The target is an ester cyclase from Actinomycetes.

Target sequence: MSIEVNKEVARRYYEEFVNQRRLDVVDEIIAEDAVDEAAGGQGRDGFRQHATWLWETVEDVRTTITELVAEDDRVVVYWRMDGVHRGNMFGVPGTGRRFVGHSVSHLTFRDGQVVRYRVLPDRLGILQQVTP

Starting minibinder: GAEEIRRRYREKLAKYGPDYVLDFQQWYLKRRYRQLEASGDDSEEAREEMEEIRLALRILAEIAEELAEEEAAQ

Predicted structure:
Amino acid sequence: MSIEVNKEVARRYYEEFVNQRRLDVVDEIIAEDAVDEAAGGQGRDGFRQHATWLWETVEDVRTTITELVAEDDRVVVYWRMDGVHRGNMFGVPGTGRRFVGHSVSHLTFRDGQVVRYRVLPDRLGILQQVTP
Amino acid sequence: GAEEIRRRYREKLAKYGPDYVLDFQQWYLKRRYRQLEASGDDSEEAREEMEEIRLALRILAEIAEELAEEEAAQ
Repeated sequence: MSIEVNKEVARRYYEEFVNQRRLDVVDEIIAEDAVDEAAGGQGRDGFRQHATWLWETVEDVRTTITELVAEDDRVVVYWRMDGVHRGNMFGVPGTGRRFVGHSVSHLTFRDGQVVRYRVLPDRLGILQQVTP
Repeated sequence: GAEEIRRRYREKLAKYGPDYVLDFQQWYLKRRYRQLEASGDDSEEAREEMEEIRLALRILAEIAEELAEEEAAQ
């Protein structure tokens, strides 16, 4: 069933691609024509660049999925990240503070690959931790 | 030119929101600029790309300032 495949691909996005820094996973889980609506990037390289930005911006970043909800060709991912604020985020230069950021992402799938990625971060929750 | 670059970023921001688009685009352009500087590539193509990056970064900074002013006014 494609819902269960889509949920597994969503897990690989966070656990393998992001957490394990596995850029090669992109070729398996991201469609060639995918759109990264979070960063405004396109294609597999756009997703690699977005992850690279995250790794440079949040030192020692680790993501944790807290909930997955799937229907049809979509998966909604509740997740959090913890790490150190080192680069510009939400217009704020790196503060060196450790934080936990909560986010909800919406992934759309085609044939078991991501074709669209959106995220809604808890901007205020993060800013309150890094600029108290 | 400058007006086309500004229009494209404004459209992208209207479509996707400001959360990561500005941070990522500025990071990407600054990273690319540093790569070109470090390479020592003195070709016309490299110089043109570096000039375009400088213009795009200026425009992004102006847009970011405009958005910050809009938020403060609310």

All structures and outcomes described here come from computational prediction, and no affinity has been measured.

The first variant carries the binder replacements F24→M and E71→D and is predicted to bind more weakly than the starting design. In helix 2, F24 rests against target A39, Q49, H50 and W53; methionine loses Q49. In helix 3, E71 only grazes target R123, and the shorter aspartate makes no stable contact. The loss of the aromatic ring may matter more, but the replacements are not separated. The starting design remains the running best.

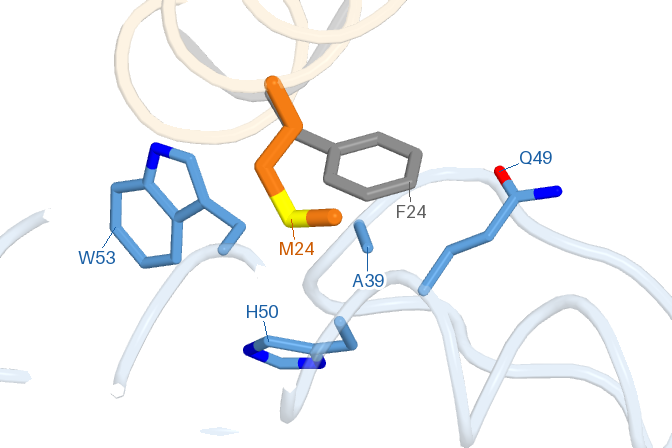
F24→M beside target A39, Q49, H50 and W53, with the old side chain in gray, the new one in orange and target residues in blue. Throughout, dashed lines are the polar contacts of just the one model drawn; the text follows the consensus of the predictions, so the two can differ.

For Y16→F with D19→L, computed binding is weakened relative to the running best. In helix 1, phenylalanine keeps the contacts of Y16 with target E37 and G40. In the following loop, D19 lies against target F90 and P121 and forms a salt bridge with R123, whereas leucine touches A38 and W53. The lost charge pair is a possible cause, although removal of the tyrosine hydroxyl may also contribute.

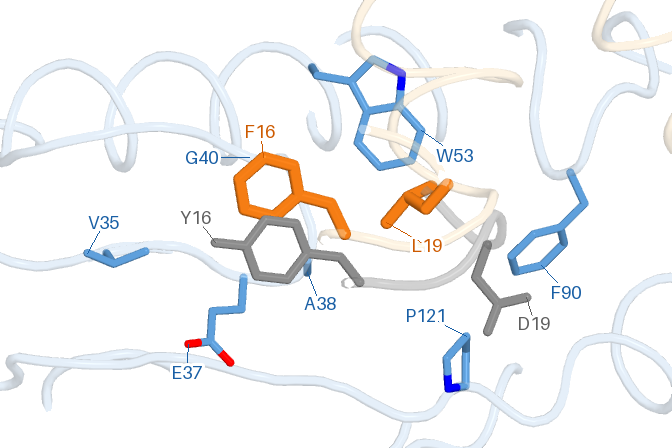
D19→L and Y16→F, with target E37, A38, G40, W53, F90 and P121.

With the running best as the baseline, Y20→Q lowers predicted affinity. This loop tyrosine sits against a hydrophobic patch formed by target W53, F90, V119 and P121, while glutamine contacts only A38. Binder Q25 gains a hydrogen bond to the backbone of target A39, which apparently does not make up for the lost nonpolar contact.

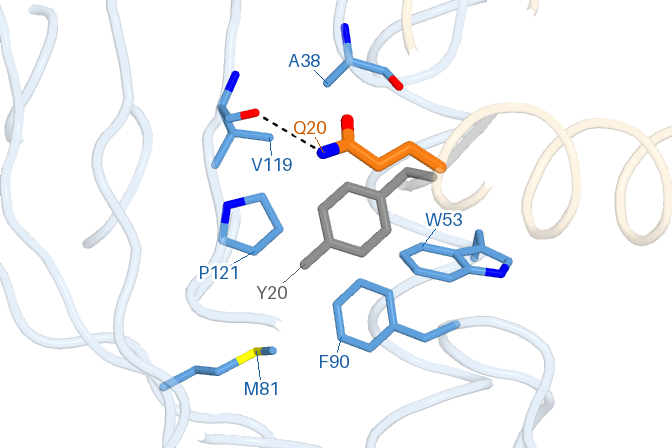
Y20→Q, with target A38, W53, F90, V119 and P121.

The modelled effect of Y16→R with F24→Y on target engagement is a large reduction. R16 only brushes target E37, A39 and G40, despite a charge complementary to E37. Y24 gains a hydrogen bond to target Q49 but loses H50, and binder Y20 separates from target F90 and P121. Either replacement could be responsible for this loosening.

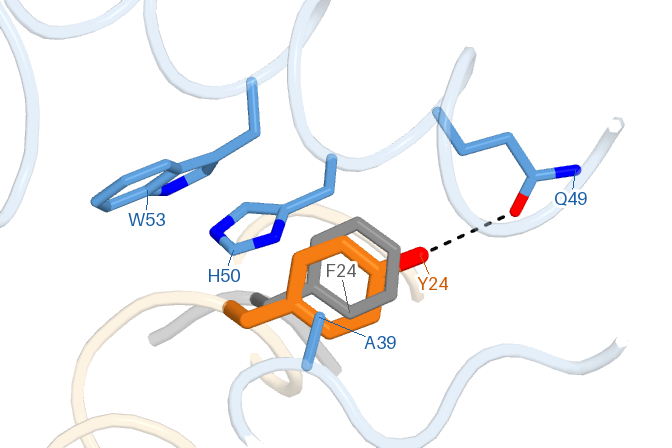
F24→Y, with target A39, Q49, H50 and W53.

The predicted outcome for D23→I, compared with the running best, is a large loss of binding. In helix 2, D23 touches target W53 and M89 and hydrogen-bonds to the backbone of F90 and G91. A carboxylate suits exposed backbone amides, and isoleucine offers them no acceptor. The variant cannot be placed reliably on the target, so the role of these bonds is inferred from the original contacts.

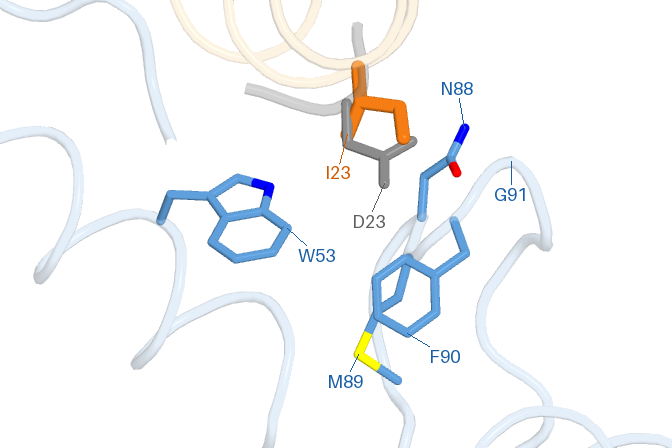
D23→I, with target W53, N88, M89, F90 and G91.

The computed affinity conferred by F24→S falls far below that of the running best. Again, no dependable binding arrangement emerges. Serine is probably too small and polar to fill the space among target A39, Q49, H50 and W53. Together with the methionine and tyrosine variants, this suggests a preference for an unsubstituted aromatic ring.

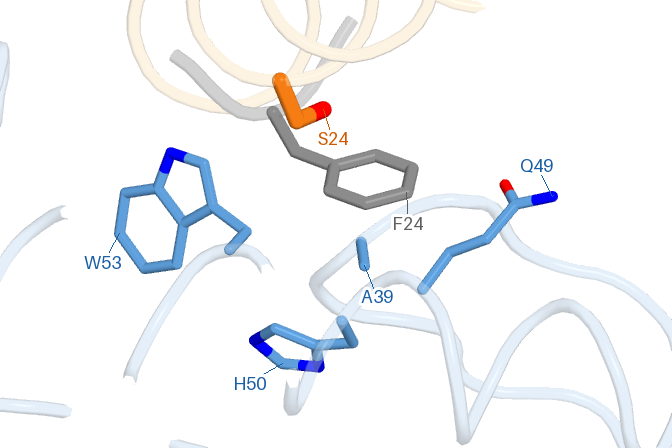
F24→S, with target A39, Q49, H50 and W53.

Y28→N is predicted to reduce binding. In helix 2, Y28 leans on target Q49, which asparagine scarcely reaches. Binder W27 also loses Q49, and the salt bridge from binder R31 to target E56 disappears. The tyrosine may therefore help seat this stretch of helix.

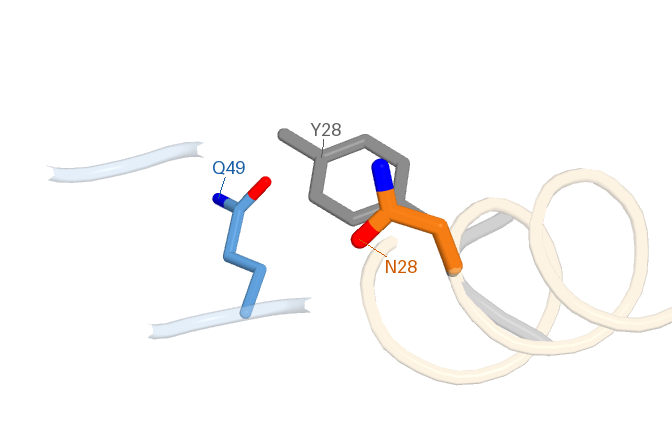
Y28→N, with target Q49.

For D19→P with V21→N, computed binding is improved relative to the running best. P19 gives up target F90, P121 and the R123 salt bridge, and lies instead against strand residues R118 and L120. Where the loop residue V21 only skims target A38, A39 and G40, N21 settles against A38 and forms a main-chain hydrogen bond with it.

Nearby, binder Y20 leaves target W53, F90 and V119 for G40, binder Y16 gains target V35, and binder D23 gains target N88. Proline restricts the backbone and asparagine readily adopts turn conformations, so the pair may favor a loop shape that fits better. Neither can be credited alone. Both are carried into the new running best.

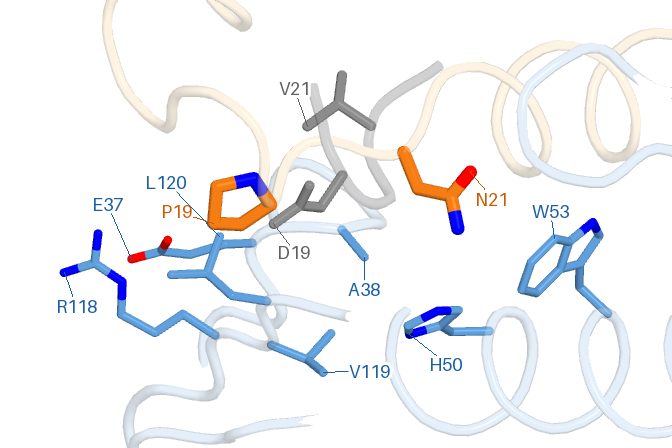
D19→P and V21→N, with the old binder laid onto the new pose beside target E37, A38, H50, W53, R118, V119 and L120.

Against this baseline, P19→F raises predicted affinity. Phenylalanine keeps target R118 and L120, adds V119, and forms a main-chain hydrogen bond with A38, although binder D23 loses some contact with target N88. The ring plausibly covers more of the strand's nonpolar surface, including the aliphatic part of R118. Removing proline also restores a backbone NH. The variant with F19 and N21 becomes the running best.

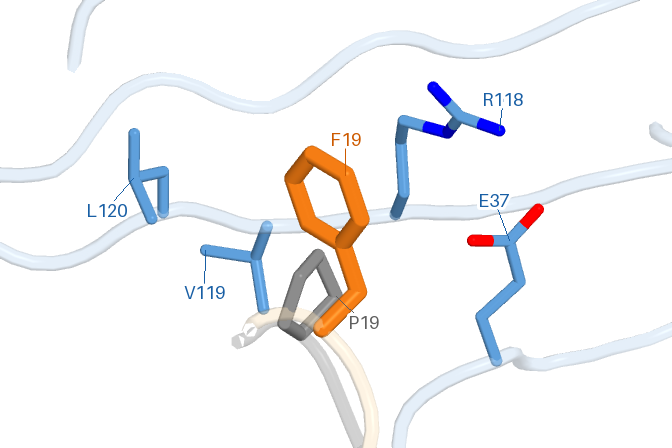
P19→F, with target E37, R118, V119 and L120.

The modelled effect of Y16→H with F19→D is sharply reduced engagement. H16 hydrogen-bonds to target E37 and keeps G40 but loses V35. D19 touches target E37 and forms a salt bridge with R118, giving up V119, L120 and the bond to A38. Binder Q25 also loses its hydrogen bond to the A38 backbone. The new polar pairs appear to be poor substitutes for the aromatic contacts, although the share of each replacement is unknown.

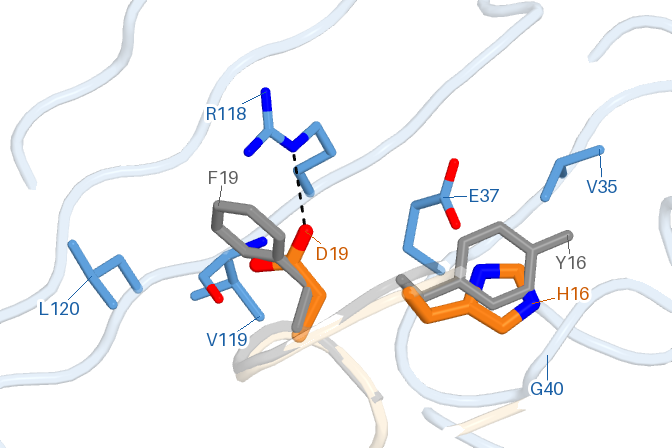
F19→D and Y16→H, with target V35, E37, G40, R118, V119 and L120.

For F19→L, the predicted binding outcome is a large loss. Leucine retains target R118 and L120 but not V119, and binder residues 19 and 25 both lose their hydrogen bonds to target A38. Since leucine also has a backbone NH and is hydrophobic, neither property seems sufficient. The size and flat shape of phenylalanine probably help position the loop.

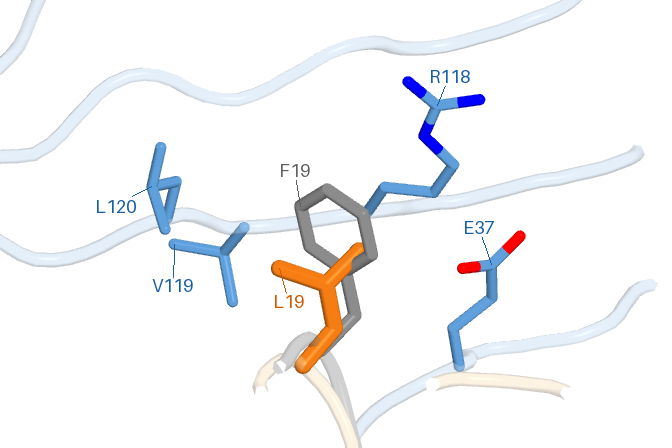
F19→L, with target E37, R118, V119 and L120.

The affinity computed for Y20→R trails that of the running best by a wide margin. Arginine keeps the tyrosine's contact with target G40 and adds a hydrogen bond to the A38 backbone. However, binder Q25 loses its bonds to the backbone of target A38 and A39, and binder D23 separates from target W53. Although Y20 now touches little of the target, it may support its neighbors in a way that a flexible, charged side chain cannot.

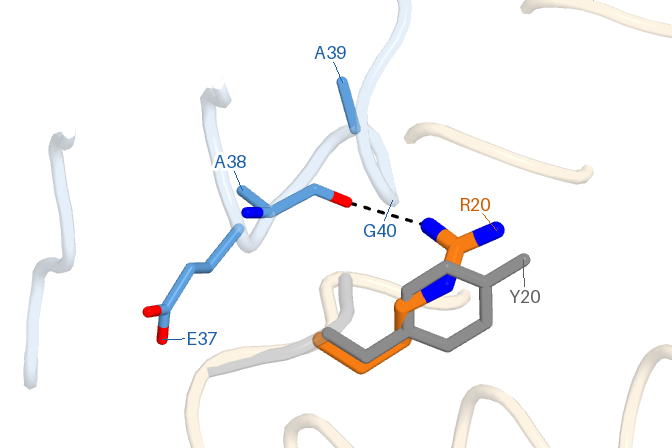
Y20→R, with target E37, A38, A39 and G40.

N21→W is predicted to weaken binding greatly. Tryptophan makes only glancing contact with target A38, A39 and G40, losing the main-chain bond of N21, and the binder shifts. Binder F19 gains target R123 and binder Y20 gains target A38 and H50, but the K12–G40, Y16–V35 and F19–A38 binder–target contacts disappear. The indole is probably too bulky for this close approach to the target loop.

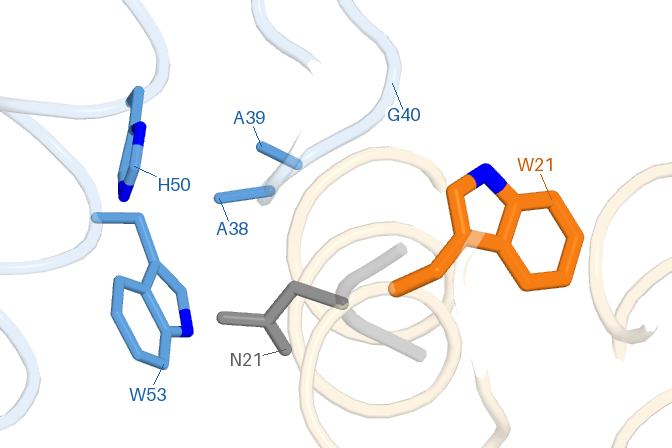
N21→W, with target A38, A39, G40, H50 and W53.

For W27→N, computed binding is much weaker than in the running best. In helix 2, W27 spans target Q49, T52, W53 and E56 and hydrogen-bonds to E56. Asparagine keeps only W53 and bonds instead to the backbone of target N88. Binder D23 loses target W53, and binder E71 loses the salt bridge it makes with target R123 in the running best. A small amide apparently cannot replace the broad indole surface on this target helix.

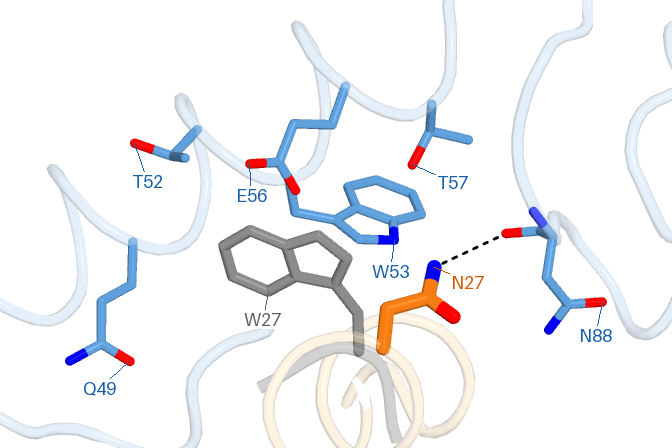
W27→N, with target Q49, T52, W53, E56 and N88.

Relative to the running best, Y16→P with W27→H strongly lowers predicted affinity. No reliable placement is obtained, so there are no new contacts to explain the result. Proline may distort helix 1 while removing the ring that meets target V35, E37 and G40, and histidine offers the target helix less surface than tryptophan.

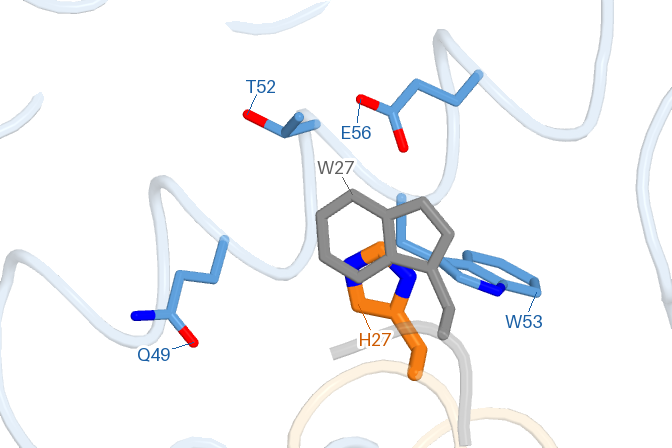
W27→H, with target Q49, T52, W53 and E56.

The modelled effect of Y20→H with D23→S on engagement is a large decline. H20 contacts target A38 instead of G40. S23 stays only loosely near the target, losing the hydrogen bonds of D23 to N88 and the F90 and G91 backbone. Binder N21 gains a bond to the target A39 backbone, but binder K12 loses target G40, and binder F19 trades target A38 and R118 for R123. The result agrees with a need for aspartate at position 23, though H20 may contribute.

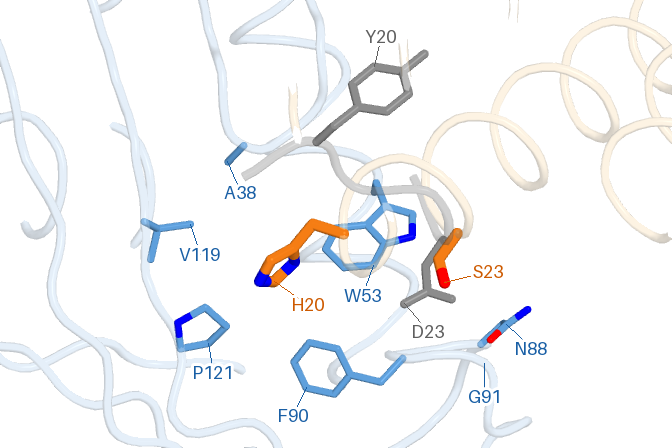
D23→S and Y20→H, with target A38, W53, N88, F90 and G91.

The overall best design differs from the start by D19→F and V21→N. It has a confidently modelled interface and is predicted to bind far better than the starting design.

Final sequence: GAEEIRRRYREKLAKYGPFYNLDFQQWYLKRRYRQLEASGDDSEEAREEMEEIRLALRILAEIAEELAEEEAAQ

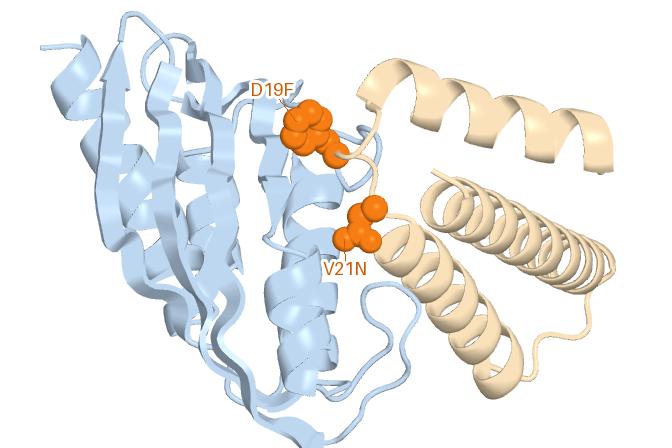
The whole final complex, with the target in pale blue, the binder in pale orange and side chains that differ from the start as orange spheres.

The predictions favor a binder whose helix 2 presents aromatic side chains to the target helix bearing Q49, H50, T52, W53 and E56: phenylalanine at position 24, tryptophan at 27 and tyrosine at 28. Aspartate at binder position 23 supplies hydrogen bonds to the target loop from N88 to G91. Binder R31 and E71 add salt bridges to target E56 and R123, though neither is varied alone.

In the binder loop, the predictions favor phenylalanine at 19 against target R118, V119 and L120, tyrosine at 20, and a compact residue such as asparagine at 21. This arrangement accompanies hydrogen bonds from binder F19, N21 and Q25 to the backbone of target A38, and from Q25 to A39. Binder K12 and Y16 hold the adjoining target loop, and every variant that replaces Y16 fares worse, always alongside another replacement.

The predictions disfavor smaller or more polar substitutes for the aromatic residues, leucine in place of F19, a bulky ring at 21 and loss of the carboxylate at 23. They also argue against accepting a new hydrogen bond or salt bridge at the expense of aromatic contact or the existing bonds to the target backbone.